# Mutations in a nanobody modelled against a bacterial RidA family protein

Target, a bacterial RidA family protein: MPRDIIYTPKAAKPPPMYSQAVRAAGLVFVSGTAPTDPETGQFVGSTVQEQTRQCLTNIAAILEAAGSAMDKIVSVTIVLADEDDFAGMNEEYLRWFPANPPARQGAKLPARVPGLKVSIAAIAEA

Starting nanobody (VHH, 123 residues): QVQLQESGGGLVQPGGSLRLSCAASGDNFSNYDVGWYRQAPGHQRELVAVKTINGITYYTESVKGRFTISRDNARKMVYLQMNSLKPEDTAVYYCNAVEWKYYPFVYKYKHYWGQGTQVTVSS

The predicted pose of the binder on its target:
Amino acid sequence: MPRDIIYTPKAAKPPPMYSQAVRAAGLVFVSGTAPTDPETGQFVGSTVQEQTRQCLTNIAAILEAAGSAMDKIVSVTIVLADEDDFAGMNEEYLRWFPANPPARQGAKLPARVPGLKVSIAAIAEA
Amino acid sequence: QVQLQESGGGLVQPGGSLRLSCAASGDNFSNYDVGWYRQAPGHQRELVAVKTINGITYYTESVKGRFTISRDNARKMVYLQMNSLKPEDTAVYYCNAVEWKYYPFVYKYKHYWGQGTQVTVSS
Repeated sequence: MPRDIIYTPKAAKPPPMYSQAVRAAGLVFVSGTAPTDPETGQFVGSTVQEQTRQCLTNIAAILEAAGSAMDKIVSVTIVLADEDDFAGMNEEYLRWFPANPPARQGAKLPARVPGLKVSIAAIAEA
Repeated sequence: QVQLQESGGGLVQPGGSLRLSCAASGDNFSNYDVGWYRQAPGHQRELVAVKTINGITYYTESVKGRFTISRDNARKMVYLQMNSLKPEDTAVYYCNAVEWKYYPFVYKYKHYWGQGTQVTVSS
């Protein structure tokens, strides 16, 4: 199947280097998603819990635009700026995946971005 | 920084066409995603179309197949060709630009807005 570039104004705009998501091969590949408010272009919140919530809110909007949903996520990548934020990230994350949680991996952010605590990527069934 | 000024609005009959123009001034226009929003009386401003730096286009469902966004980076212009206009398209149309920041400030952005141009579709 040809690939589809997914774009929605209801989630953080992607920078020019990548798409919000690509739908291909029966899957939706959601890029690393920052906790950016789509209206203001700024990060939401100063805690990792607040930022995790915004990342997942943005991902939910992207999946909706792709014809998918949060409960169709099969894989999640969590990228943290500070390992001390791992517990706070999980506190919010668990509210979003109450049953049959997806596979998950984690990493540290590849470079510092002022004010950014967390970025989240996902793969979902189309 | 970019400043935006729209033109080309007006009164048109249902089924008609209009071409909106947006002149940008300022530096680095080619580094902006561009778009059009509209606001009808009593409604929130809604996205109509986007054209990204990479050439990806987006249209809200109600205008797909009727509207076309384009840009001319050399002239610093953004256009919206509006065909098969309907009374529901009546609104103030705003040109929009989004400034992208490079590392380390990627993931944040700033919206810039024009003053708007009125489009009225009525018989």

The site consists mostly of target loops: a proline-rich stretch from Y7 to Y18 that includes K13, a segment from A34 to F43, and a hydrophobic patch around V113. Residues are numbered sequentially along each chain, not by an antibody scheme.

Every structure and binding effect described here is computed rather than measured. Each candidate is made from and compared with the best design so far, called the reference.

## 1. Position 100

Mutating W to F at position 100, in CDR3, makes computed binding go up. The tryptophan lies against target K13, P14, P15 and P16, and the phenylalanine keeps all but P16. Binder Y103, P104 and Y109 gain contacts with target V113, A111 and A12, respectively, so the smaller ring may let the loop settle more closely. This candidate becomes the reference.

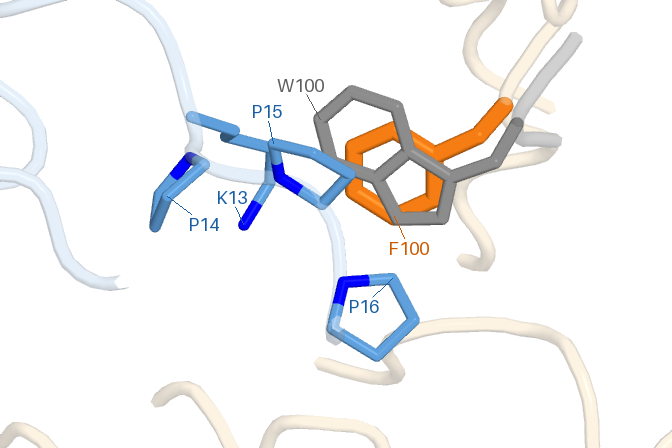
W to F at position 100 beside target K13 to P16, with the old side chain gray, the new one orange and target residues blue. Here and below, any dashes link polar atoms that lie close in one sampled model; the description keeps to bonds found in a majority of the models.

## 2. Position 105

With F to L at position 105, in CDR3, computed binding is essentially unchanged. Leucine still meets target P110 and trades A111 for V113, while binder Y103 and P104 lose their contacts. Either hydrophobic side chain seems to serve, and the reference stays.

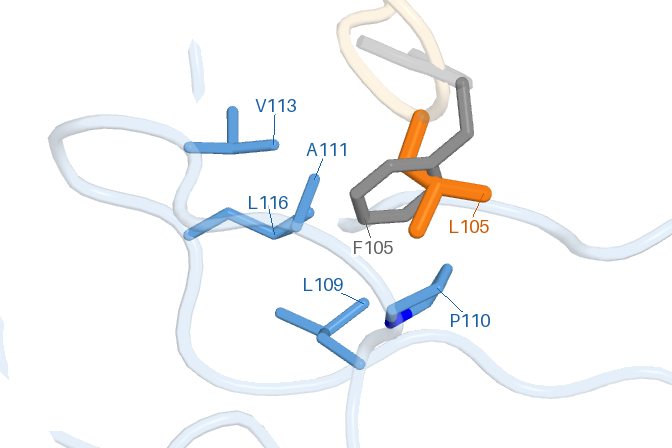
F to L at position 105 near target P110, A111 and V113.

## 3. Positions 102 and 107

The candidate with Y to L at position 102 and Y to R at position 107, both in CDR3, underperforms by a wide margin in silico. Position 102 loses target M17, and position 107 moves from target P15 and Y18 to F43. A charge in these nonpolar surroundings may be costly, but the two effects cannot be separated.

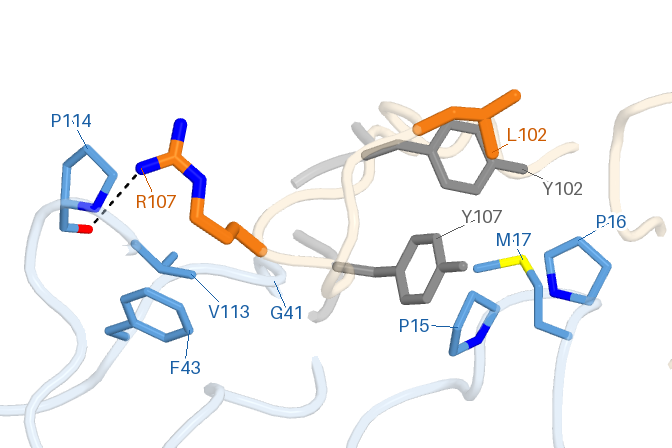
Y to L at position 102 and Y to R at position 107 near target P15, M17 and F43.

## 4. Position 56

Changing I to N at position 56, in CDR2, sends computed binding down. Isoleucine only grazes target I5 and Y7, yet asparagine holds no lasting contact, and binder T52 and N54 lose target Y7 and P16. The isoleucine may help seat the whole loop.

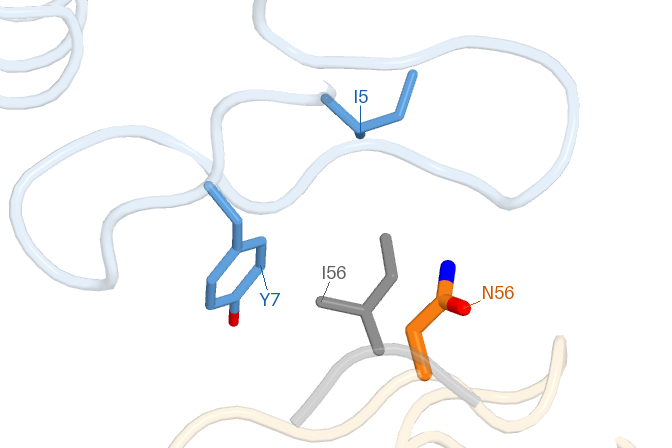
I to N at position 56 beside target I5 and Y7.

## 5. Positions 54 and 58

Together, N to Y at position 54 and Y to F at position 58, both in CDR2, underperform in silico. Y54 still rests on target P16 but lacks the asparagine's hydrogen bond to its backbone. F58 keeps target Y7 and gives up P9. Either loss could matter.

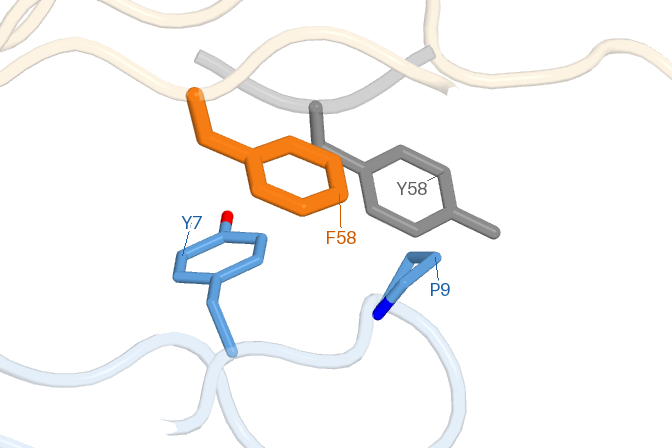
Y to F at position 58 beside target Y7 and P9.

## 6. Positions 105 and 107

Combining F to Y at position 105 with Y to K at position 107 makes computed binding go down sharply. Y105 leaves target P110 and A111 and merely brushes Y18, while K107 loses target P15 and Y18 and finds no stable partner. A positive charge at 107 again accompanies a large drop, though again alongside another mutation.

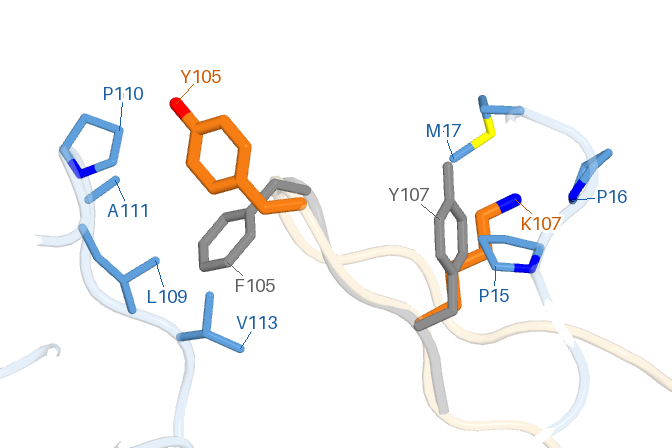
F to Y at position 105 and Y to K at position 107 near target P15, P110 and A111.

## 7. Positions 108 and 111

With K to Q at position 108 and H to R at position 111, both in CDR3, the candidate outperforms the reference in silico. Q108 keeps the lysine's contact with target F43 and adds a hydrogen bond to Q42. Histidine bonds to the backbone of target E39, and the longer arginine also reaches that of P38. Either addition may explain the gain, and both mutations enter the reference.

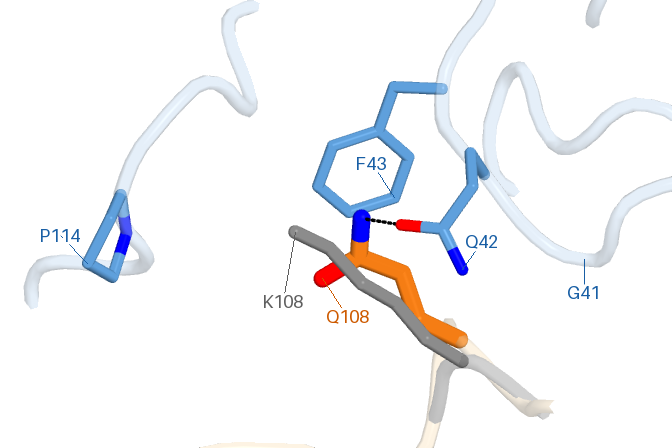
K to Q at position 108 beside target Q42 and F43.

## 8. Positions 53 and 56

Computed binding goes down for I to S at position 53 with I to N at position 56, both in CDR2. Serine scarcely reaches target P16, which the isoleucine covers, and N56 lets go of target Y7. Binder T52 and Y58 also lose contacts, suggesting that the more polar loop sits less snugly.

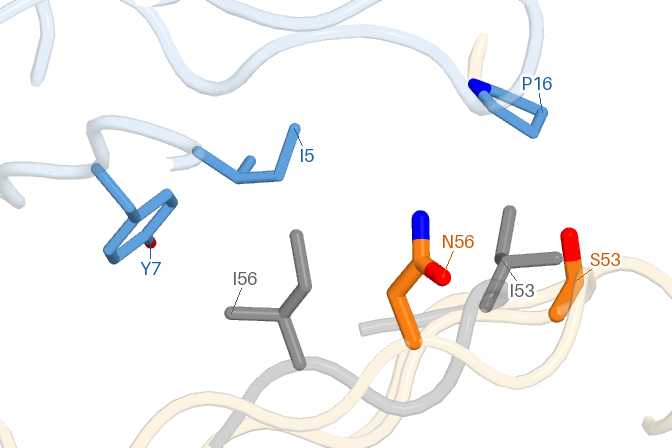
I to S at position 53 and I to N at position 56 near target I5, Y7 and P16.

## 9. Positions 33 and 58

Pairing D to E at position 33, in CDR1, with Y to F at position 58 underperforms in silico. E33 keeps the salt bridge to target K13, and F58 keeps target Y7 and P9, so the direct contacts do not explain the drop. Indirect changes may contribute: binder R111 comes close to the like-charged K13, and binder T52 and I56 lose Y7.

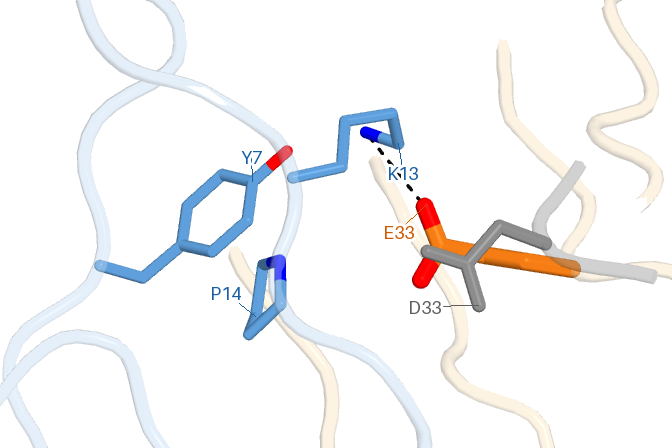
D to E at position 33 near target Y7, K13 and P14.

## 10. Positions 98 and 106

Introducing V to W at both position 98 and position 106, in CDR3, sends computed binding down. W98 touches target K13 as the valine does. V106 has no persistent contact, whereas W106 spreads over a surface including target A34, F43, V113 and L116. Binder R111 loses its bond to target P38, so the extra bulk may displace the loop despite the added packing.

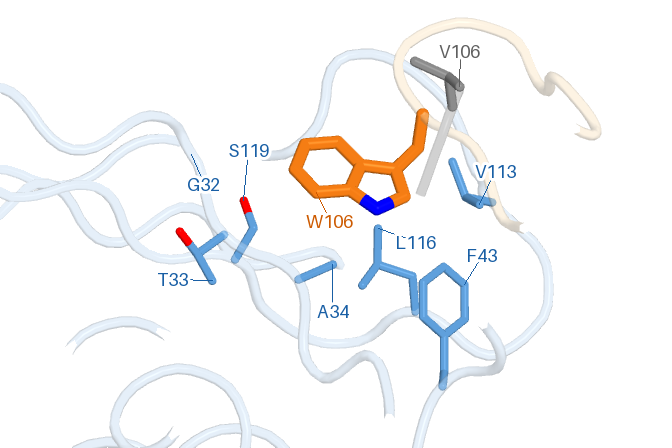
V to W at position 106 among target A34, F43, V113 and L116.

## 11. Positions 100 and 107

The combination of F to Y at position 100 and Y to G at position 107 underperforms in silico. Y100 meets the same target stretch, K13 to P16. G107 replaces light contacts with target Y18, T36 and F43 by a backbone hydrogen bond to T36. Binder N54 loses its packing on target P16, and binder Q108 its bond to Q42, but neither mutation can be singled out from this result.

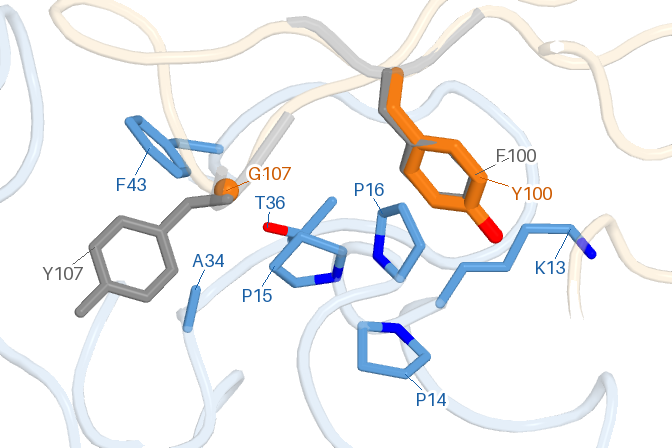
F to Y at position 100 and Y to G at position 107 near target K13 to P16, T36 and F43.

## 12. Position 53

On its own, I to S at position 53 makes computed binding go down steeply. Contact with target P16 nearly vanishes, and binder T52 loses target Y7. Serine is probably too short and polar to cover the proline ring. The contacts do not explain why candidate 8, which also carries this mutation, falls less far.

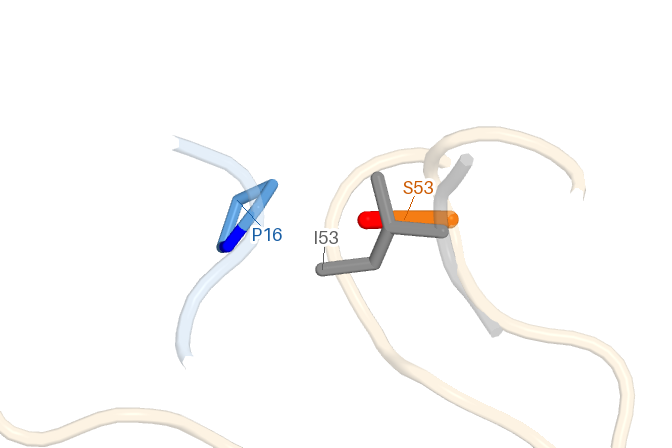
I to S at position 53 beside target P16.

## 13. Positions 53 and 100

A candidate carrying I to Q at position 53 and F to W at position 100 underperforms heavily in silico. Glutamine still touches target P16, but W100 does not, and binder Y102 loses target M17. The return to tryptophan undoes the mutation of candidate 1, so the polar glutamine need not account for the whole decline.

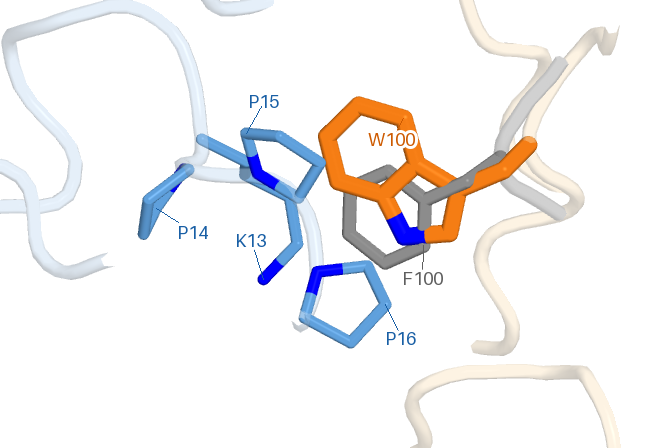
F to W at position 100 beside target K13 to P16.

## 14. Position 107

Taken alone, Y to G at position 107 leaves computed binding about level, and the reference stays. The tyrosine only skims target Y18, T36 and F43, and glycine retains a faint contact with T36. The ring thus appears dispensable, which points to Y100, alone or in combination, as the liability in candidate 11.

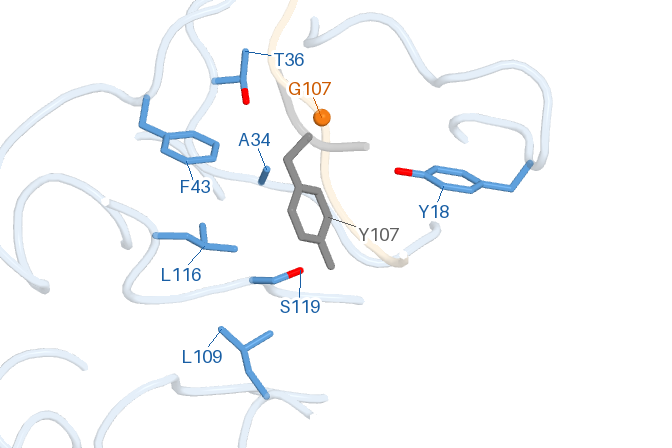
Y to G at position 107 near target Y18, T36 and F43.

## 15. Positions 53 and 111

With I to W at position 53 and R to Q at position 111, computed binding goes far down. W53 stays on target P16, while Q111 keeps the backbone bonds to target P38 and E39 and also touches K13. That lysine loses its salt bridge with binder D33 and gains a hydrogen bond from binder Y37. The exchange may be unfavorable, though which mutation causes it is unclear.

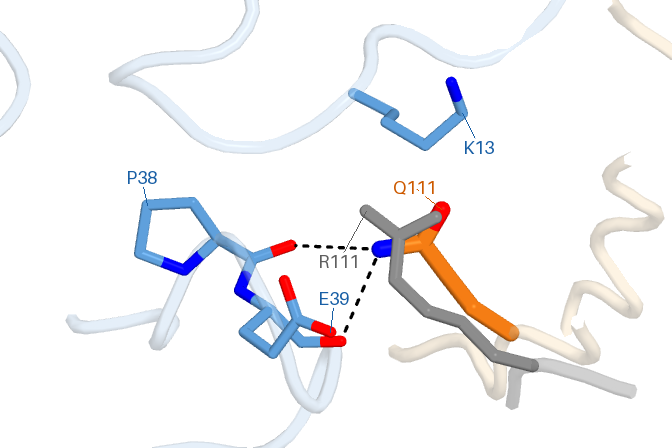
R to Q at position 111 beside target K13, P38 and E39.

## 16. Positions 28 and 103

The candidate with N to G at position 28, in CDR1, and Y to G at position 103, in CDR3, outperforms the reference in silico. Neither position holds a lasting target contact before or after, and binder F100, F105 and Q108 each lose an interaction, so contacts do not account for the gain. Glycine may allow more relaxed loop conformations. Both mutations are carried forward.

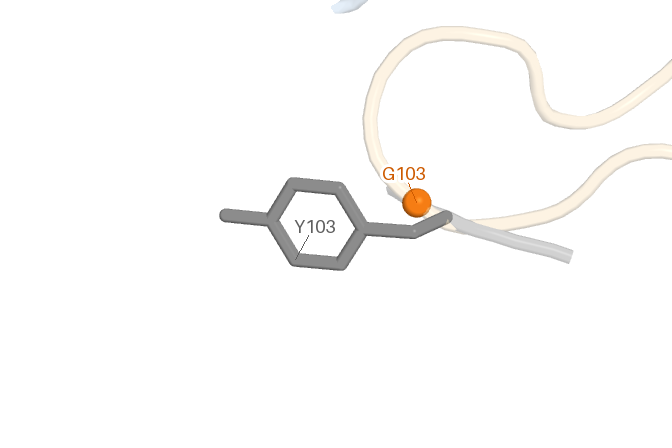
Y to G at position 103, with no target residue close enough to be drawn.

## 17. Positions 33 and 56

For D to T at position 33 with I to V at position 56, computed binding goes down markedly. Neutral threonine cannot form the salt bridge to target K13, and the shorter valine leaves target Y7 and just brushes I5. The lost charge pair is a plausible cause, but it is not isolated.

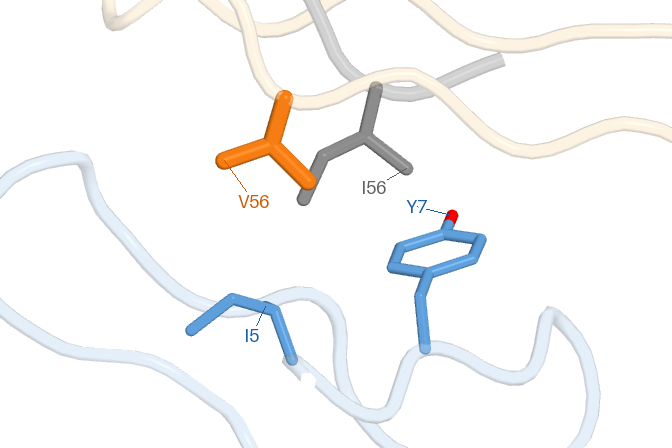
I to V at position 56 beside target I5 and Y7.

## The resulting design

Candidate 16 is the best overall and far outperforms the starting nanobody in silico, with a confidently predicted interface. It carries G28, F100, G103, Q108 and R111.

Final sequence: QVQLQESGGGLVQPGGSLRLSCAASGDGFSNYDVGWYRQAPGHQRELVAVKTINGITYYTESVKGRFTISRDNARKMVYLQMNSLKPEDTAVYYCNAVEFKYGPFVYQYKRYWGQGTQVTVSS

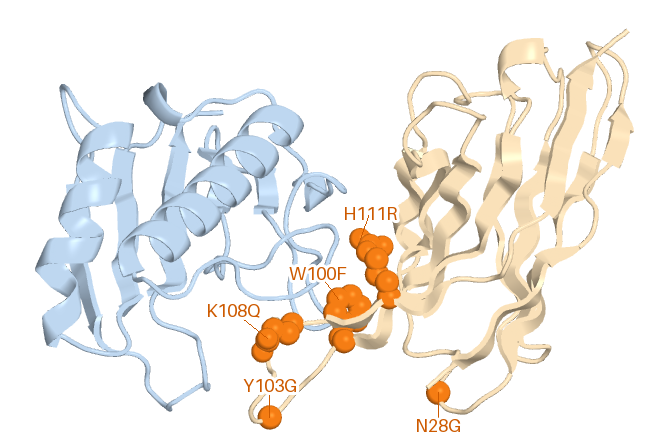
The whole final complex, with the target pale blue, the binder pale orange and side chains that differ from the start as orange spheres.

## What the predictions favor

Along the target's proline-rich loop, the predictions favor phenylalanine at binder position 100, against K13 to P15, and aspartate at 33, paired with K13. In CDR2 they favor isoleucines at 53 and 56, covering target P16 and Y7. The best design also retains binder N54, bonded to the P16 backbone, and Y58 on target Y7 and P9.

Along target T36 to F43, binder Y109, never varied, supplies packing and hydrogen bonds. Q108 and R111 are favored as a pair, resting on target F43 and bonding to the backbone of P38 and E39, respectively. Away from the contacts, glycines at 28 and 103 are also favored as a pair. Position 105 tolerates leucine, and 107 tolerates glycine.

The clearest mutations to avoid are serine at 53 and asparagine at 56, along with a return to tryptophan at 100. Positive charge at 107, tyrosine at 100, tryptophans at 98 and 106, and replacements of D33 or Y58 also accompany weaker predicted binding, though only in combined mutations.